Mutating a minibinder against a DUF2931 family protein from Bacteroidota

Target sequence: MTRLFLLIILFIGQTSFGQSDTSFGKPIFWYRVSDPWAMFMGAEGPPFILYDNGKVLFWKGGGYNVTHLDESEKQELIDELNLRDTLFQKSRFYNATNPDPDGEIMATDNPSYSVFVRLDTMVRVSVYGYISSRDYRKRFPSQVLKIHDFVLNFDADRYTKWIPDKIEVMLSDYSHSPDTPIQWPTDWPNLNSPDTRKQEGYVTSIFLDKKHFSQLTKLIKKRREKQAFEINGKKYFIGYRFPIPGLY

Starting minibinder: RRSPLFRIIIRDGEFYVEVRGRRFLLRPGETIVLIAANGYVYMVAVDPFENLHIRRFRAEDAPYIRRLL

Here is the predicted structure of the unmutated complex.
Amino acid sequence: MTRLFLLIILFIGQTSFGQSDTSFGKPIFWYRVSDPWAMFMGAEGPPFILYDNGKVLFWKGGGYNVTHLDESEKQELIDELNLRDTLFQKSRFYNATNPDPDGEIMATDNPSYSVFVRLDTMVRVSVYGYISSRDYRKRFPSQVLKIHDFVLNFDADRYTKWIPDKIEVMLSDYSHSPDTPIQWPTDWPNLNSPDTRKQEGYVTSIFLDKKHFSQLTKLIKKRREKQAFEINGKKYFIGYRFPIPGLY
Amino acid sequence: RRSPLFRIIIRDGEFYVEVRGRRFLLRPGETIVLIAANGYVYMVAVDPFENLHIRRFRAEDAPYIRRLL
């Protein structure tokens, strides 16, 4: 069993970013809109997630908020959004940029709008193309338009602010920055920290405890356009994203 | 200047890029770079939240590159 024990340790080490908050349960419905102009892909996160235990994580007021639906409220939401509709019985892609639904992509640098449903099986319905375009909008499934409007208008009577235990700080090379850089705090994780991700095909990421988030945002706000952050003697742009329980 | 000639396909919940009759699987966190005949470079990627990106390639996209086509 010694070799199996070593393999288990290695996999546990790769998945231990500290985002094992089981109080949320498992996601059963979430909505995602990509930003075609973002420097760091996925930095904006999904604006709405419903969990199987009735937890809801939603974006409002420049941050994530948590509320709770009881079982009746949860079922009413599933029914109102028609999450058991035939549209969600298999994964689908809609190319809104082309009148032919099976045709080639006709434009780049457009958003993707993705609805994820995991009630019986996991399915994804994605639409590529600006929802604000009159011609493209006609090619959106009506349920996707309804969910888009629902998420944009969602509000809760009671909710609390939420930040994940760890913030993913993404690094991009800025070695040519001319200005004196902002110094990375010496008591924060850095490029040599064991949890820092340096994986082929991924941007380098430092995982920062949420207690430092307020200071992180202040440093980002004071950064001038030509000013880098200096981390372990090298200059970077930085951005951040919030690891979402059960999704990332 | 036209987009590169490709399609997006979903099979069993996974994205594929179809280029010149061939299909290339695109998993979350993976990027495929397409070089068009006109010299324009495009990327097709699925982000860690499993959403699709199709955009002109930029210098900041270099860390995401897994495959060139």
């Amino acid at each position: 069993m010694t070799r199996l024990f070593l393999l288990i340790i290695l996999f546990i080490g790769q998945t231990s970013f500290g985002q094992s908050d089981t109080s949320f349960g498992k996601p059963i419905f979430w909505y995602r809109v990509s930003d075609p102009w973002a420097m760091f892909m996925g930095a904006e996160g999904p604006p709405f997630i419903l969990y199987d235990n009735g937890k809801v994580l939603f974006w409002k007021g420049g941050g994530y908020n948590v509320t709770h639906l009881d079982e009746s409220e949860k079922q009413e939401l599933i029914d109102e959004l028609n999450l058991r509709d035939t549209l969600f019985q298999k994964s689908r892609f809609y190319n809104a940029t082309n009148p032919d639904p099976d045709g080639e992509i006709m434009a780049t640098d457009n958003p993707s709008y993705s609805v994820f449903v995991r009630l019986d099986t996991m399915v994804r319905v994605s639409v590529y193309g600006y929802i604000s375009s009159r011609d493209y909008r006609k090619r959106f499934p009506s349920q996707v338009l309804k969910i888009h409007d629902f998420v944009l208008n969602f509000d809760a009577d009671r909710y609390t602010k939420w930040i994940p235990d760890k913030i993913e700080v993404m690094l991009s090379d800025y070695s040519h920055s001319p200005d004196t850089p902002i110094q990375w705090p010496t008591d924060w994780p850095n490029l040599n920290s064991p949890d820092t991700r340096k994986q082929e095909g991924y941007v380098t990421s430092i995982f920062l405890d949420k207690k430092h988030f307020s200071q992180l945002t202040k440093l980002i706000k004071k950064r001038r356009e030509k000013q880098a952050f200096e981390i372990n003697g090298k200059k970077y742009f930085i951005g951040y994203r919030f690891p979402i329980p059960g999704l990332y | 200047r036209r987009s590169p000639l490709f399609r997006i396909i979903i099979r069993d919940g996974e994205f594929y890029v179809e280029v010149r009759g061939r299909r290339f699987l695109l998993r979350p966190g993976e990027t495929i770079v397409l070089i068009a005949a006109n010299g324009y470079v495009y990327m097709v990627a699925v982000d860690p939240f499993e959403n699709l990106h199709i955009r002109r390639f930029r210098a900041e996209d270099a860390p995401y590159i897994r495959r060139l086509l």

All structures and outcomes here were computed, and none has been tested by experiment.

1. The first mutant had leucine in place of the binder's Ile54, a strand residue that rested against target Ile105, Thr108 and Tyr128 and hydrogen-bonded through its backbone to Asp109 and Tyr128. Under this mutation, predicted interaction with the target was strongly disfavoured. The complex could not be modelled with confidence. Isoleucine's branch near the backbone suits strands, and probably fitted this site better than its isomer did.

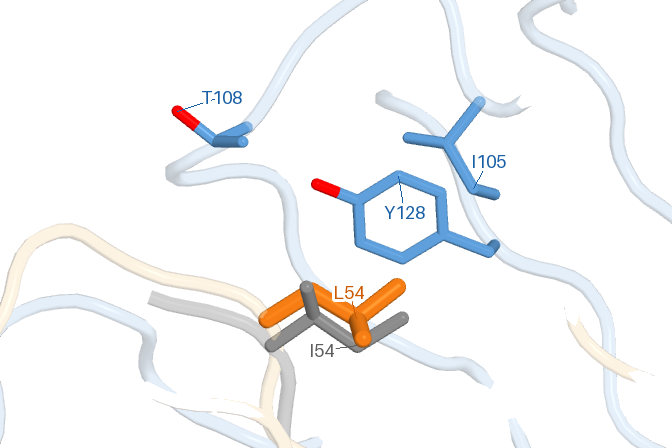
Leucine in place of Ile54 beside target Ile105, Thr108 and Tyr128, with the old side chain gray, the new one orange and the target blue. Here and below, any dashes link polar atoms that lie close in one sampled model; only those that persist from model to model count as bonds in the text.

2. This mutant carried glutamine in place of Arg2, arginine in place of Gly13, phenylalanine in place of Ile54 and methionine in place of Tyr64. Besides Ile54's contacts, the old residues had grazed target Met106 (Arg2) and hydrogen-bonded to Arg124 (Gly13) and Met41 (Tyr64). Engineered into the baseline, still the starting design, the mutations greatly loosened predicted binding. The binder shifted, both those hydrogen bonds disappeared, and Phe54 did not reach target Tyr128. A poor fit at 54 was plausible but not isolated.

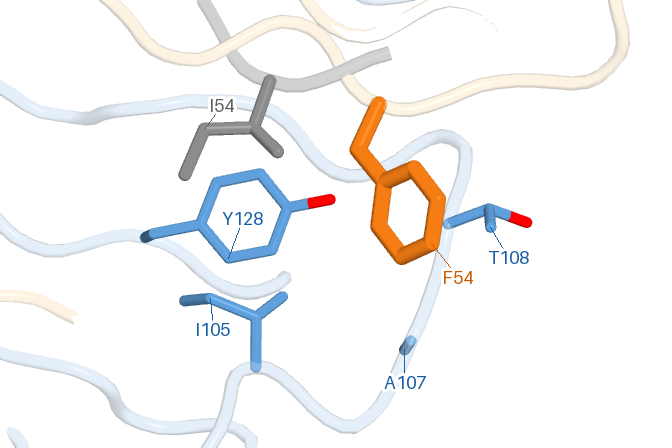
Phenylalanine in place of Ile54, with target Ile105, Ala107, Thr108 and Tyr128.

3. Next came glutamate in place of Asn51 and methionine in place of Pro63. The strand residue Asn51 had hydrogen-bonded to target Arg32, Ser112 and Ser114, while Pro63 touched Val203. The substitutions reduced predicted affinity. Glu51 formed a salt bridge with target Arg32, but the hydrogen bonds went, Met63 found no partner and the binder moved. A charge may have been costly to bury there.

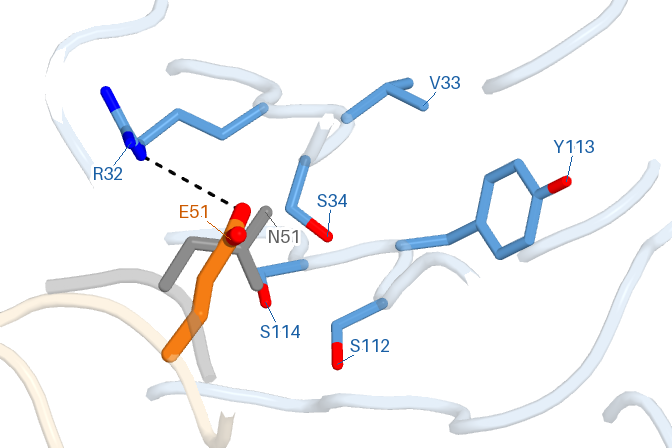
Glutamate in place of Asn51, with target Arg32, Ser112 and Ser114.

4. Tryptophan went in place of Asp47, which had formed a salt bridge with target Arg32, and serine in place of Phe49, a loop residue lying against Arg32, Gly45, Pro46 and Tyr248. Under this pair, modelled interaction was strongly disfavoured. Trp47 reached target Val203, but Ser49 made only a backbone hydrogen bond to Arg32, and the binder's Asn51 lost its bonds to Ser112 and Ser114. Stripping both side-chain partners from target Arg32 may have been the cost.

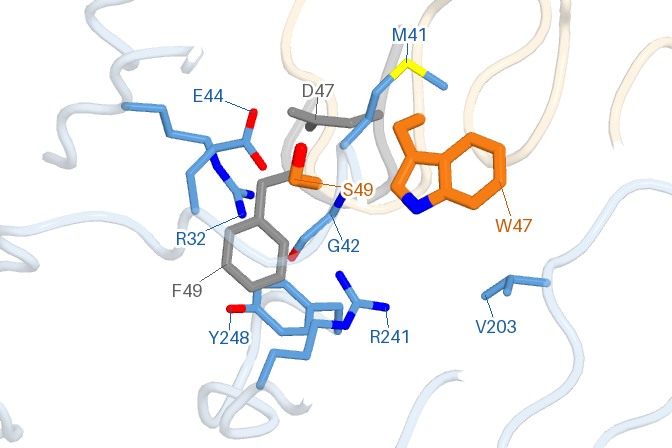
Tryptophan in place of Asp47 and serine in place of Phe49, with target Arg32, Met41, Val203 and Tyr248.

5. This mutant had glycine in place of Arg7, leucine in place of Phe49, isoleucine in place of Glu50 and phenylalanine in place of His53. Arg7 had hydrogen-bonded to the backbone of target Asp102, Phe49 lay by Arg32, Glu50 by Phe116 and Arg124, and His53 by Ser34 and Met41. Introduced into the baseline, the mutations sharply loosened predicted binding. No reliable arrangement emerged. Glycine may have weakened the binder's first strand, though any of the four could have contributed.

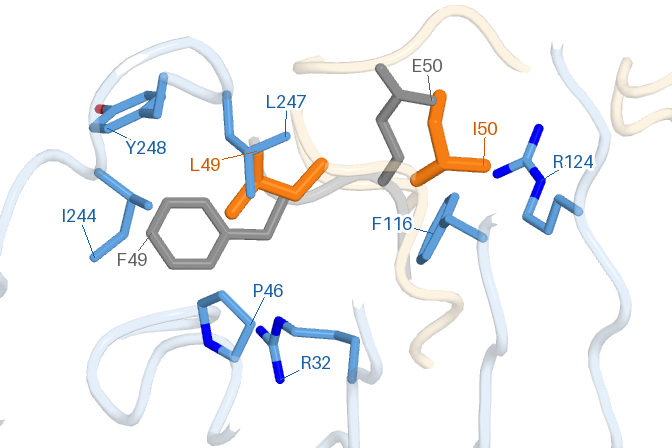
Leucine in place of Phe49 and isoleucine in place of Glu50, overlaid on the baseline's pose, with target Arg32, Phe116, Arg124 and Tyr248.

6. The mutations here were lysine in place of Leu5, leucine in place of Phe6, methionine in place of Arg7 and valine in place of Glu60. The first three had lined target residues Asp102 to Ile105, and Glu60 had touched Met39. The substitutions lowered expected affinity. Leu6 kept its backbone pairing with target Ile105, but Met7 lacked the bond to Asp102, Val60 lost contact and the binder shifted. The missing polar anchor was one possible cause.

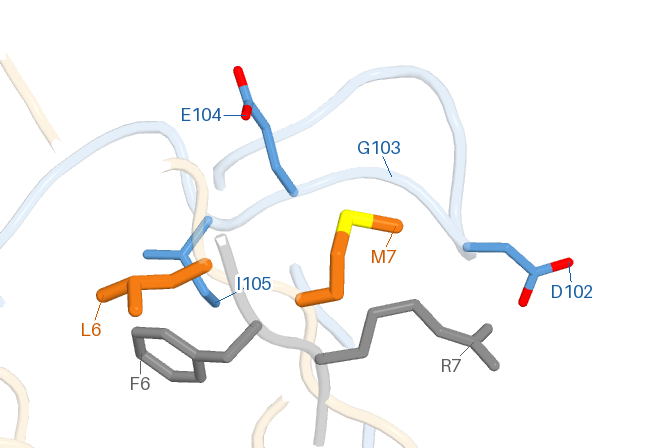
Leucine in place of Phe6 and methionine in place of Arg7, along target Asp102 to Ile105.

7. This mutant had asparagine in place of Phe49, which had covered target Arg32 and Tyr248, and methionine in place of Asn51, which had bonded to Arg32, Ser112 and Ser114. Under these mutations, predicted interaction was favoured, and the mutant became the baseline. Asn49 hydrogen-bonded to target Arg32 and the backbone of Gly42, while Met51 spread across Arg32, Val33, Ser34, Ser112, Ser114 and Phe116. The binder's Asp47 gave up its salt bridge. Apparently a flexible, uncharged chain filled the site at 51 while Asn49 took over as Arg32's polar partner, although neither was tested alone.

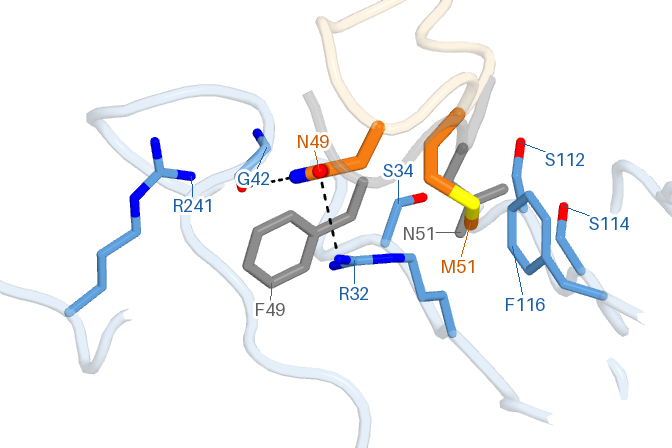
Asparagine in place of Phe49 and methionine in place of Asn51, with target Arg32, Gly42, Ser112, Ser114 and Phe116.

8. Tyrosine was put in place of Arg7, the partner of target Asp102, and leucine in place of Asn49, the partner of Arg32 and Gly42. Built into the new baseline, the mutations greatly weakened modelled binding. Both new side chains lay against the target without hydrogen bonding, and the return of the salt bridge from the binder's Asp47 did not compensate. This suggested that at least one of the lost polar contacts mattered.

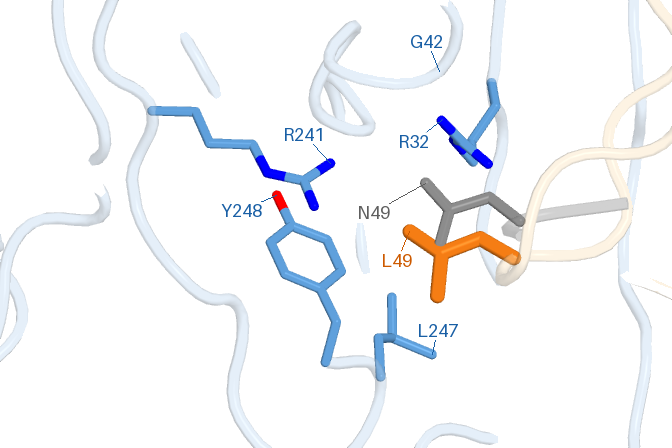
Leucine in place of Asn49, with target Arg32, Gly42 and Tyr248.

9. This mutant had glutamate in place of Leu5, which had brushed target Glu104, and proline in place of Ala45, a strand residue against Met41. The substitutions cut predicted affinity steeply. The model found no dependable placement for the binder. Proline lacks the backbone hydrogen that strand pairing needs, and Glu5 could have repelled target Glu104, so either might have been responsible.

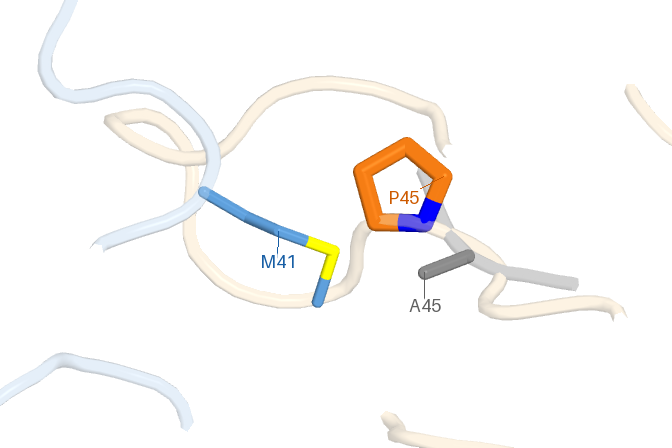
Proline in place of Ala45, overlaid on the baseline's pose, with target Met41.

10. The sole mutation was glutamate in place of Arg56, whose backbone had hydrogen-bonded to target Asp109. Under it, predicted interaction was essentially unaffected, and the baseline stayed. The bond survived, although Glu56 brought a like charge near Asp109. A contact made through the backbone seemed to leave the side chain fairly free to vary.

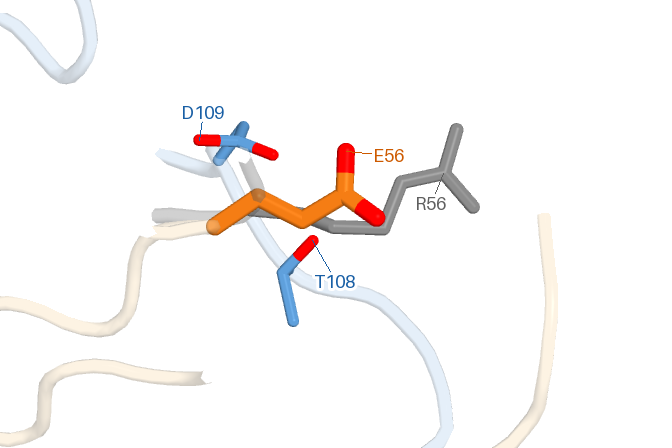
Glutamate in place of Arg56, with target Thr108 and Asp109.

11. Tyrosine went in place of Phe6, which had paired with target Ile105, and glutamate in place of Arg55, which had touched Met41 and hydrogen-bonded to the backbone of Ala38. Engineered into the baseline, the mutations severely loosened predicted binding. No trustworthy complex resulted. Glutamate cannot donate hydrogen bonds to backbone carbonyls as arginine does, a likely factor, though Tyr6 could also have contributed.

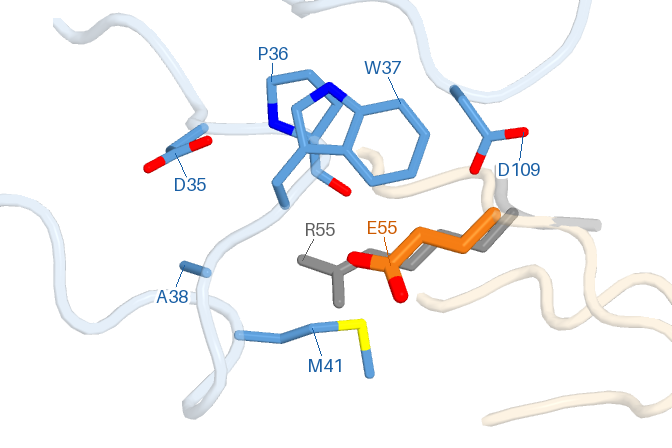
Glutamate in place of Arg55, overlaid on the baseline's pose, with target Asp35 to Ala38, Met41 and Asp109.

12. This mutant carried methionine in place of Phe6, glutamate in place of Ala45, proline in place of Met51 and tyrosine in place of Arg67. Phe6 had met target Ile105, Ala45 had met Met41, and Met51 the patch from Arg32 to Phe116, while Arg67 had no lasting contact. The substitutions greatly reduced expected affinity. The binder's position was left uncertain. Proline probably distorted the main contact strand, and a charge at 45 may have suited target Met41 poorly.

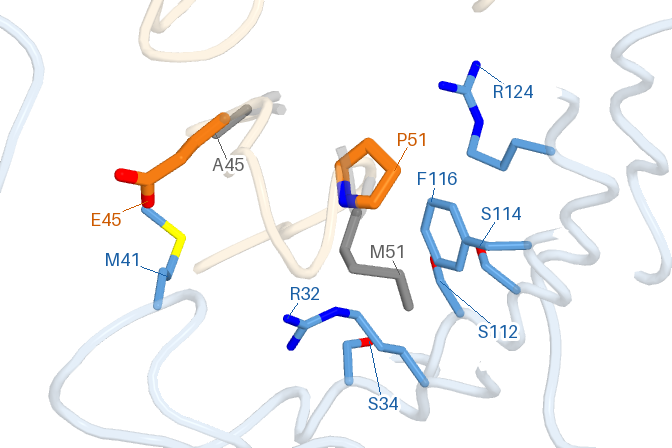
Proline in place of Met51 and glutamate in place of Ala45, overlaid on the baseline's pose, with target Arg32, Met41, Ser112 and Phe116.

13. The single change was proline in place of Leu5, a loop residue that had only skimmed target Glu104. Under this mutation, modelled interaction was favoured, and Pro5 was carried forward. It touched Glu104 just as lightly, so the contacts did not explain the gain. Proline may have stiffened the loop.

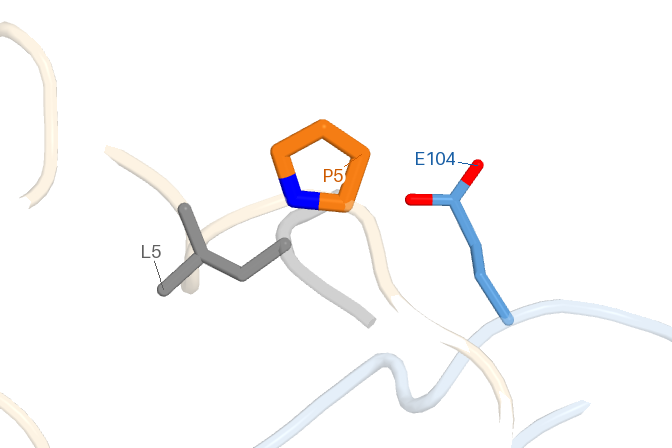
Proline in place of Leu5 near target Glu104, with the earlier binder overlaid on the mutant's pose.

14. This mutant had arginine in place of Pro5, methionine in place of Ile10, arginine in place of Pro48 and alanine in place of Ile65. Pro5 had grazed target Glu104, Ile10 lay on Ser91, Arg92 and Phe93, Pro48 touched Tyr202, and Ile65 had no stable partner. Added to the baseline, the mutations tightened predicted binding, and all four were kept. Arg5 formed a salt bridge with target Glu104, Met10 held the same patch, and Arg48 hydrogen-bonded to Tyr248 despite nearing the like-charged Arg197. The binder shifted, and its Arg58 let go of target Pro36 and Trp37. The new polar contacts may have helped, but lysine at 5 had earlier made no such bridge, so charge alone seemed insufficient.

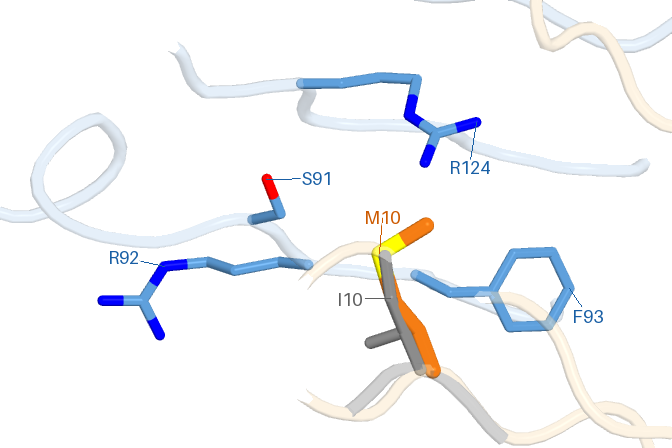
Methionine in place of Ile10, with target Ser91, Arg92, Phe93 and Arg124.

15. Proline was put in place of Tyr64, a loop residue that by then had no consistent contact with the target. The substitution was about neutral for predicted affinity and was not retained. Pro64 made no contact either, so this position probably lay outside the working interface.

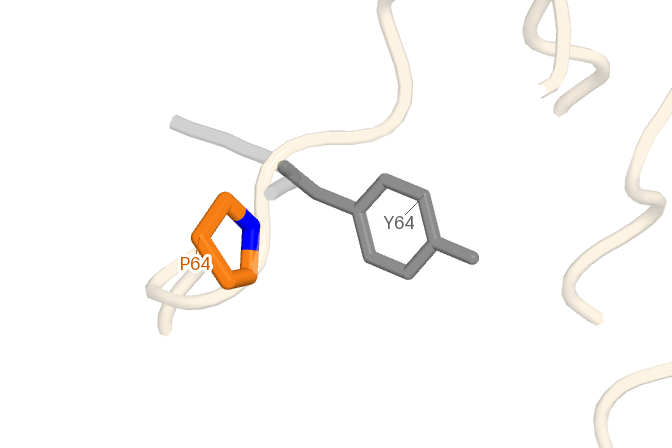
Proline in place of Tyr64, with the earlier binder overlaid on the mutant's pose and no target residue near enough to draw.

16. This mutant had tyrosine in place of Phe6, leucine in place of Val19, aspartate in place of Pro28 and leucine in place of Asp47. Phe6 had paired with target Ile105, Val19 had no regular contact, Pro28 brushed Tyr202, and Asp47 lay on Gly42 near Glu44. Under these mutations, predicted interaction was strongly disfavoured. Tyr6 kept the pairing and Asp28 bonded to target Tyr202, but Leu47 lost contact, and the binder shifted, pulling its Met10 off target Phe93. The contacts did not single out a cause.

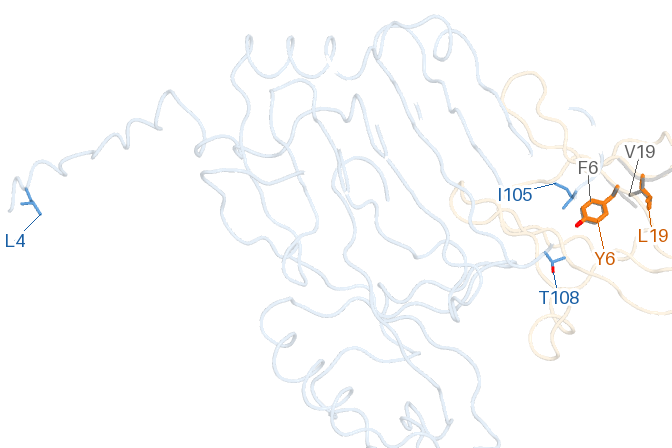
Tyrosine in place of Phe6 and leucine in place of Val19, with target Leu4, Ile105 and Thr108.

The best design was mutant 14, which carried Arg5, Met10, Arg48, Asn49, Met51 and Ala65. It was predicted to bind far better than the start, with a confidently modelled interface.

Final minibinder: RRSPRFRIIMRDGEFYVEVRGRRFLLRPGETIVLIAANGYVYMVAVDRNEMLHIRRFRAEDAPYARRLL

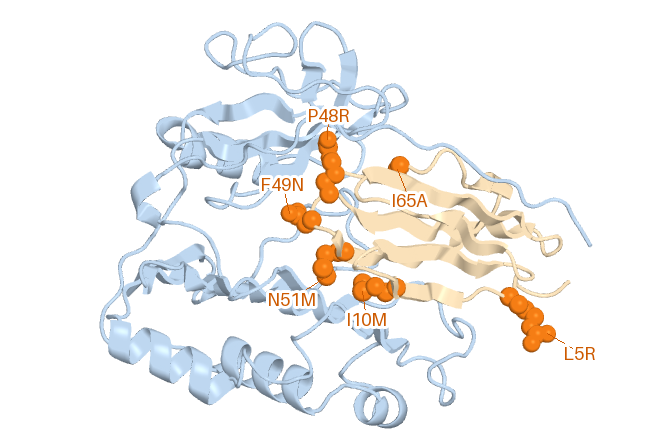
The whole final complex, with the target pale blue, the binder pale orange and side chains that differ from the start as orange spheres.

The predictions favoured an interface built on the binder's strand from 50 to 56, hydrogen-bonded through its backbone to target Arg124, Ser112 and Asp109. Along it, they favoured a flexible, uncharged methionine at 51, isoleucine at 54 against target Ile105 and Tyr128, and arginine at 55 to bond with the target's backbone around Pro36. Just before it, asparagine at 49 suited target Arg32, and arginine at 48 reached Tyr248. A second patch used phenylalanine at 6 against target Ile105, arginine at 7 for Asp102, and nonpolar side chains at 8 and 10 over Phe93, with arginine at 5 pairing with Glu104.

The clearest change to avoid was leucine at 54. Proline within strands, glutamate at 51 or 55, leucine or serine at 49, and replacements of the binder's Phe6, Arg7, Ala45 or Asp47 all appeared in mutants predicted to bind less well, though always alongside other mutations. Positions 56 and 64 each tolerated the one change tested alone.